# Side-chain changes in a minibinder against quinol monooxygenase YgiN

The target was quinol monooxygenase YgiN from Pseudomonadota.

Target sequence: MTTLHIVAVLYAKAGHEARLRTRLAELVEPSRQEHGNLRYELLLDDADPRRFVFVEMWENAQSHARHHNEGPHILAFQARDWDAVEKVDVYRLTQIA

Starting binder sequence: QPPLTPAKQQIKDDGRAETKAKVKRLKAEAKTASGKDRKETEKEIEDAKKAFKALVQMLHEFP

All structures and binding effects described here were computed, and none was measured.

## Helical contacts from target His68 to Val90

Design 1 combined K8S in the binder's first helix with E61R in its second, and ranked far below the starting sequence. Binder Lys8 had hydrogen-bonded to target His68 and Asn69, while Glu61 had rested against target Val90. The variant could not be placed reliably. Serine may have been too short to replace the lysine's bonds, but the two changes were not separated.

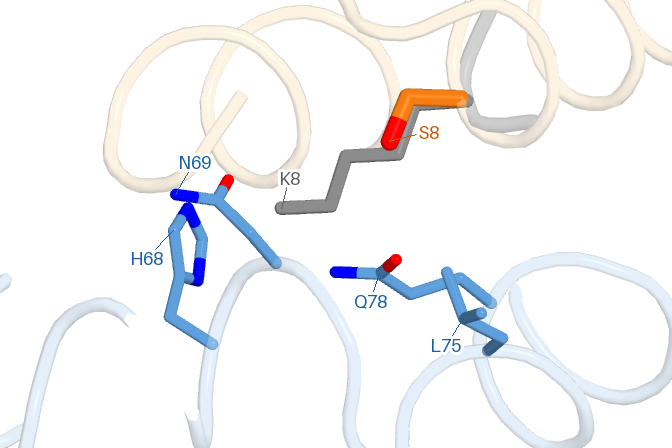
K8S laid onto the earlier pose near target His68, Asn69 and Leu75, with the old side chain gray, the new one orange and target residues blue. In every panel, a dashed line is a polar contact in that particular model; the description keeps to bonds found in a majority of the models.

Design 2 made the single change A51S in helix 2 and was predicted to bind better. Like the alanine, Ser51 lay against target Trp82, but it also formed hydrogen bonds to target Lys13 and the backbone of target Val85. A hydroxyl apparently suited this spot by reaching polar partners with little added bulk. This became the working design.

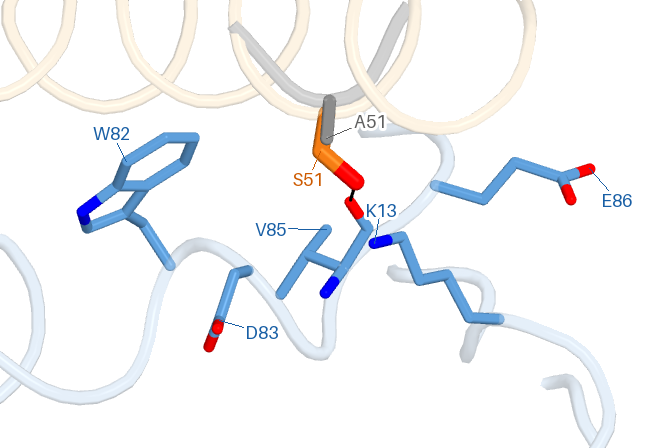
A51S among target Lys13, Trp82 and Val85.

Design 3 introduced G15Y, Q57W, L59K and P63M, a set the calculation strongly disfavored. Binder Gly15 had sat beside target Trp82, Gln57 against target Val88, Leu59 against target Gln78, and the terminal Pro63 against target Ala8 and Phe54. No dependable pose emerged. Crowding by the larger side chains was plausible, though no single change could be blamed.

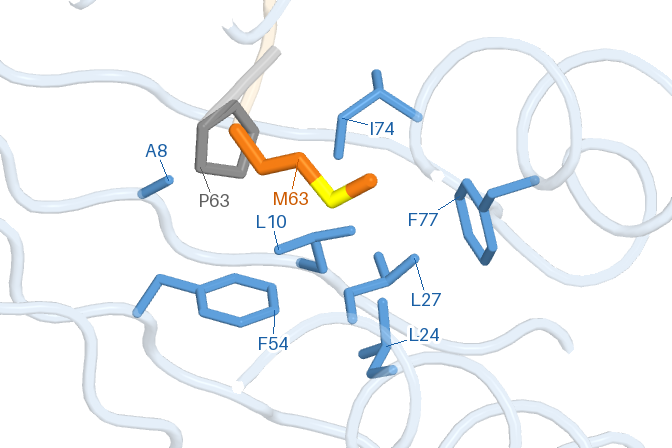
P63M with nearby target residues, including Ala8, Phe54 and Phe77.

Design 4, Q57E in helix 2, left computed binding about level. Binder Gln57 had contacted target Val88 and hydrogen-bonded to its backbone, whereas glutamate, which lacks the amide donor, only grazed that residue. The contacts did not explain why this loss cost so little. Gln57 was retained.

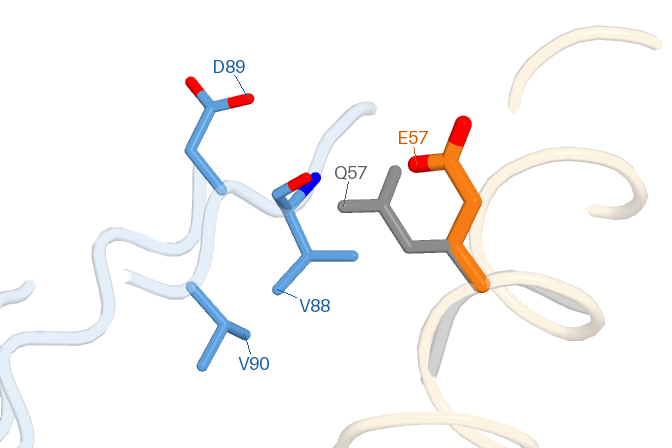
Q57E beside target Val88, Asp89 and Val90.

With I11L, K36E, D47E and E61D, design 5 ranked lower than the working design. In helix 1, Leu11 kept contact with target Gln78 and Ala79 but lost target Leu75. In helix 2, position 36 had no lasting partner, Glu47 brushed target Lys13, and Asp61 gained a salt bridge to target Arg92. That ion pair was evidently not enough, perhaps because packing suffered at position 11 and binder Leu55 also parted from target Gln78.

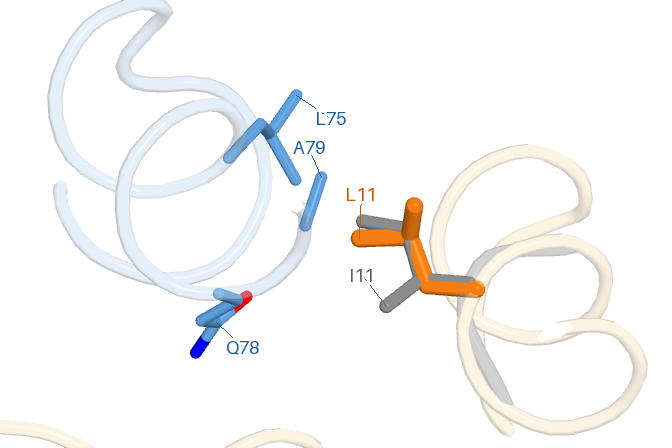
I11L facing target Leu75, Gln78 and Ala79.

## The binder's C-terminus and the surface around target Trp82

Design 6 paired A54V in helix 2 with P63Q at the C-terminus, and the modelled interaction got stronger. Position 54 exchanged its contact with target Lys87 for one with target Val85. Gln63 kept none of the proline's contacts, but neighboring binder Phe62 now lay against target His64, His68 and Val90. Two like-charge approaches also disappeared, binder Lys22 to target Lys13 and binder Asp47 to target Glu86. The gain may have reflected this wider resettling, and both changes entered the working design.

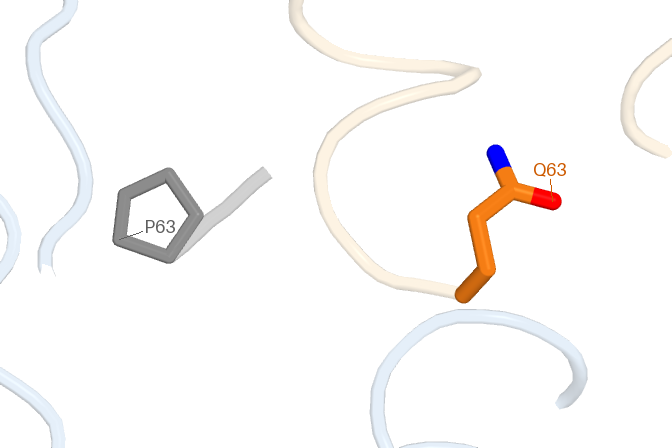
P63Q with the old binder laid onto the new pose and no target residue near enough to draw.

Design 7 carried I11E, L55P, Q57N and E61L; computed binding fell sharply, and no credible complex was obtained. Binder Ile11 had covered target Leu75 and Ala79, a nonpolar patch ill suited to a carboxylate. Binder Leu55 had leaned on target Trp82, and proline there could have distorted helix 2. Positions 57 and 61, which had met target Val88 and Val90, may also have contributed.

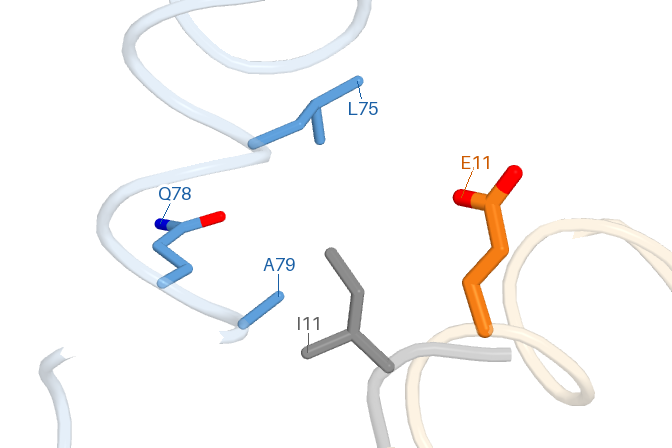
I11E laid onto the earlier pose beside target Leu75, Gln78 and Ala79.

Design 8, with G15A in helix 1 and T41V in helix 2, ranked about the same as the working design. The methyl group of Ala15 settled against target Trp82, which glycine had hardly reached, while position 41 remained out of contact. Binder Ile11 and Leu55 also gained contact with target Gln78. The added contacts brought no clear benefit, and the pair was not adopted.

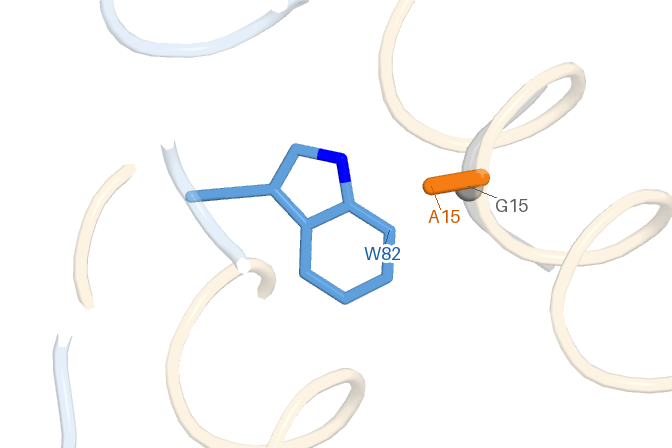
G15A next to target Trp82.

Design 9 restored two starting residues through S51A and V54A and was predicted to bind far worse. Ala51 still touched target Trp82 but could not hydrogen-bond to target Lys13, and binder Lys22 again approached that like charge. Ala54 preserved the contact with target Val85. Taken with design 2, this pointed to the serine hydroxyl as the likelier loss, although a share for V54A could not be excluded.

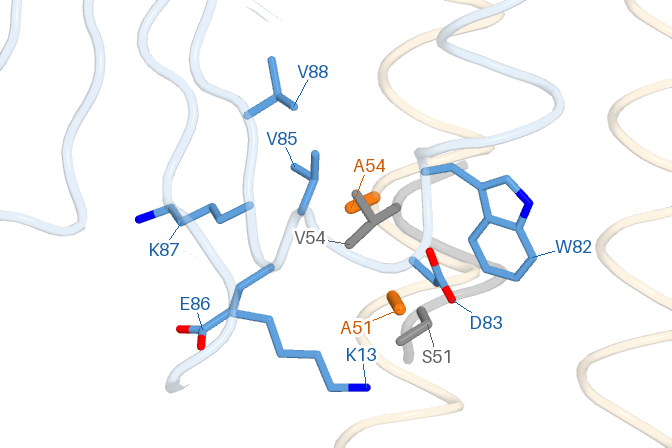
S51A and V54A opposite target Lys13, Trp82, Val85 and Lys87.

In design 10, A7S and I11T in helix 1 weakened the modelled interaction. Position 7 only skimmed target Leu75 with either side chain. Thr11 kept target Ala79 but lost target Leu75, and elsewhere binder Ser51 and Phe62 lost their packing against target Trp82 and His64, respectively. As in design 5, the result suggested that isoleucine's shape fitted this nonpolar patch better than its replacement.

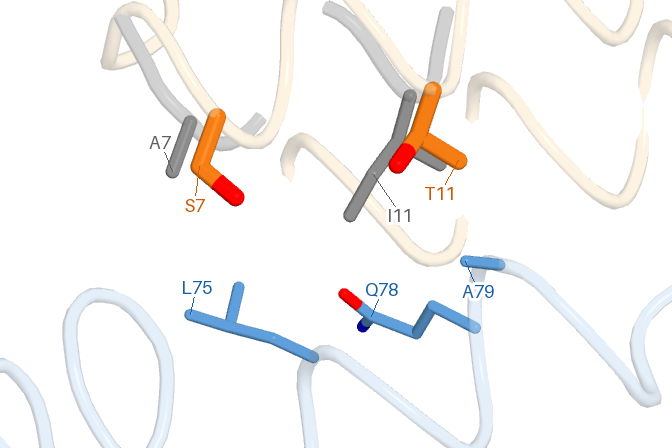
I11T and A7S near target Leu75, Gln78 and Ala79.

## The charged edge at target Lys13 and Glu86

Design 11 contained only D47E, in helix 2, and its rank was essentially unchanged. Neither acid held a lasting contact with the target, so the extra methylene presumably had little to act on. The working design kept Asp47.

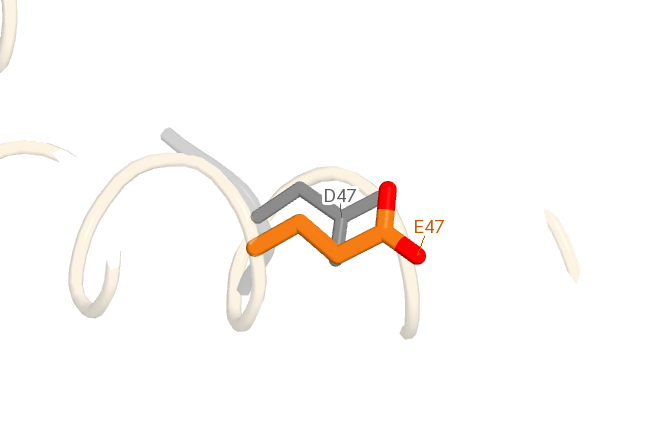
D47E, with no target residue close enough to be shown.

Design 12 brought together G15A, E18Q, D47E and V54A, and computed binding went up. Ala15 met target Trp82, and neutral Gln18 removed a negative charge from beside target Asp83. Glu47 reached target Lys13, though it also neared the like charge of target Glu86. Ala54 shifted from target Val85 to Lys87, binder Lys50 gained target Glu86, and binder Ser51 lost its hydrogen bond to target Lys13.

Relief of repulsion by E18Q was an attractive explanation, since the other changes had appeared earlier without a gain, but it was never tested alone. All four were carried into the working design.

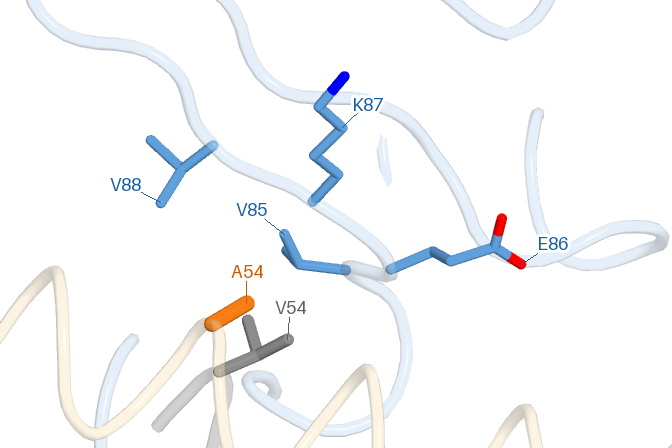
V54A alongside target Val85, Glu86, Lys87 and Val88.

Design 13 applied E47D, which the calculation neither favored nor disfavored. Aspartate, like glutamate, touched target Lys13 and lay close to target Glu86. In agreement with design 11, the length of this acid seemed unimportant, and Glu47 stayed.

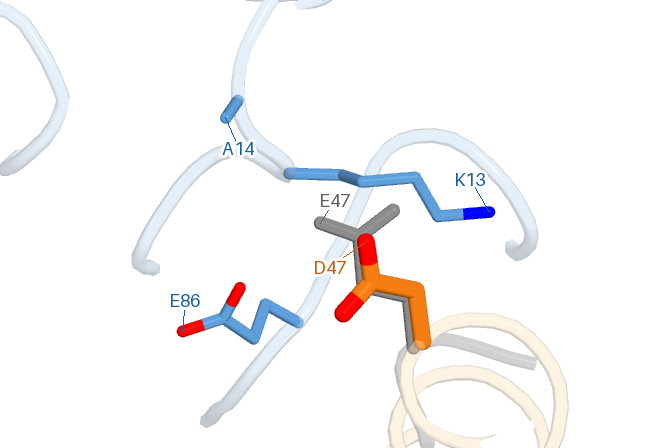
E47D near target Lys13, Ala14 and Glu86.

## Packing at target Gln78 and along the Glu86–Arg92 strand

Design 14 combined A7V, K50H, L55M and E61D and ranked much lower. Val7 gained contact with target Leu75, but each changed residue in helix 2 gave one up: His50 with target Glu86, Met55 with target Gln78, and the shorter Asp61 with target Val90. Binder Lys8 and Ile11 also lost packing against target Asn69 and Gln78, respectively. These dispersed losses probably outweighed the gains, which included the return of the bond between binder Ser51 and target Lys13.

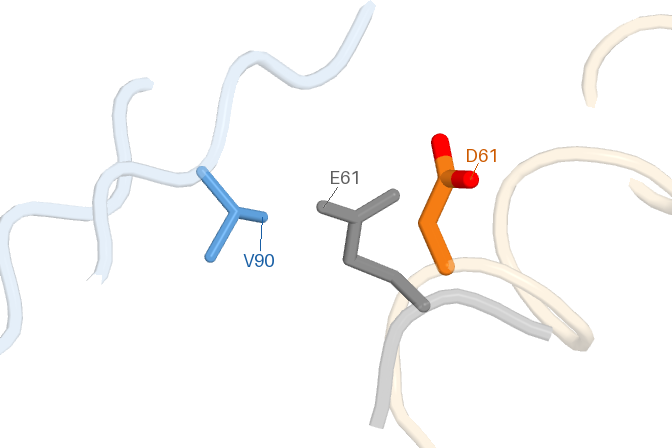
E61D beside target Val90.

Design 15, L55V in helix 2, was predicted to bind worse. Leucine had spanned target Gln78 and Trp82, whereas valine reached only Trp82. The shorter side chain likely filled this space less well, and its β-branching is also less suited to a helix.

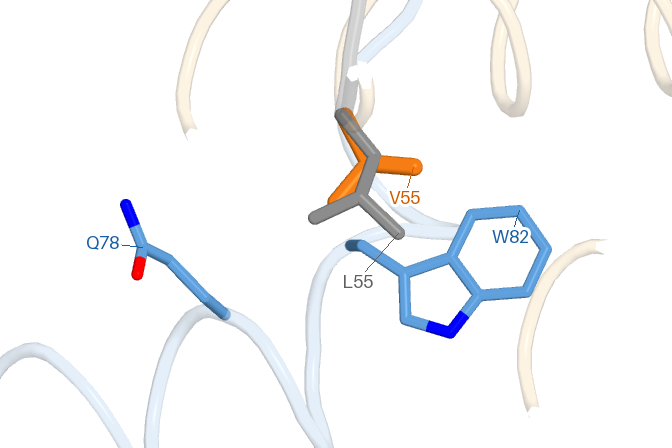
L55V with target Gln78 and Trp82.

The change in design 16 was F62Y, in the C-terminal loop, and computed binding went down. Phenylalanine had contacted target His64, His68 and Val90, while tyrosine retained only Val90. The backbone hydrogen bond from binder Glu61 to target Arg92 was lost too. The added hydroxyl may have kept the ring from seating against the histidines.

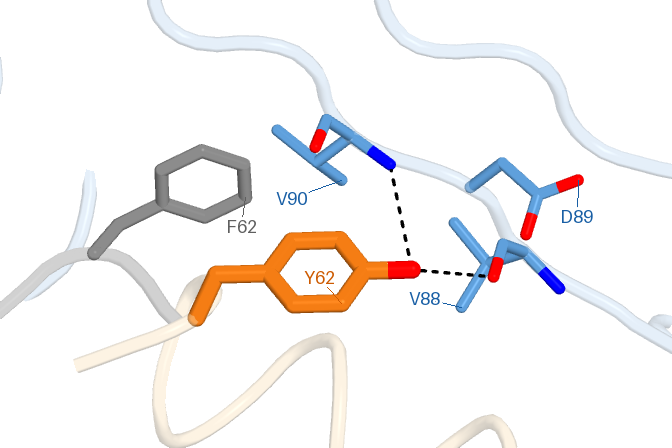
F62Y near target Val88, Asp89 and Val90, with the old binder laid onto the new pose.

Design 17 introduced A7I, K50H, A54H and L59S and was heavily disfavored by the calculation. Binder Ala7 had been at the fringe of target Leu75, and binder Lys50, Ala54 and Leu59 had contacted target Glu86, Lys87 and Gln78, respectively. Without a trustworthy pose, crowding by His54 and lost packing at Ser59 remained conjectures.

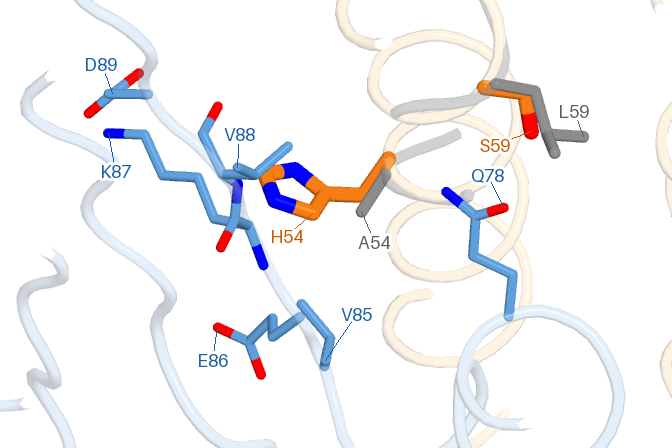
A54H and L59S laid onto the earlier pose near target Gln78, Val85 and Lys87.

## The interface as a whole

Design 12 was the best overall and ranked far above the start, from which it differed by G15A, E18Q, D47E, A51S and P63Q. Its interface was predicted with confidence.

Final binder sequence: QPPLTPAKQQIKDDARAQTKAKVKRLKAEAKTASGKDRKETEKEIEEAKKSFKALVQMLHEFQ

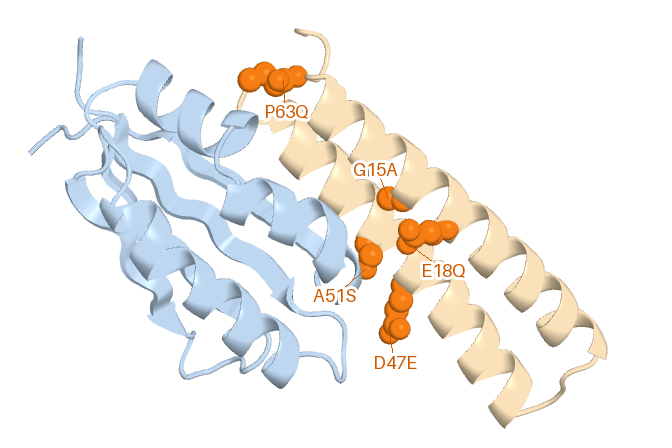
The whole final complex, with the target pale blue, the binder pale orange and side chains that differ from the start as orange spheres.

The predictions favored closely fitted nonpolar side chains against the target's helical surface at Leu75, Gln78, Ala79 and Trp82, supplied by binder Ile11, Ala15, Leu55 and Leu59. Single changes supported leucine over valine at binder position 55, and phenylalanine over tyrosine at position 62, where the ring met target His64, His68 and Val90. Support for isoleucine at position 11 came only from combined changes.

Among polar residues, the clearest preference was for serine at binder position 51, which in the final model hydrogen-bonded to the backbone of target Val85. Binder Lys8 bonded to target Asn69, and binder Lys50, Ala54, Gln57, Met58 and Glu61 lined the target strand. Alanine and valine at position 54 each appeared in a favored design, position 47 accepted either acid, and position 57 tolerated glutamate. Glutamine at positions 18 and 63 accompanied gains, without individual credit.

The calculations argued against removing the hydroxyl at binder position 51, shortening Leu55 or adding a hydroxyl to Phe62. With less certainty about the cause, they also disfavored every combination that replaced binder Lys8, Ile11, Lys50, Leu59 or Glu61, put proline into helix 2, or placed an aromatic ring at position 15, 54 or 57.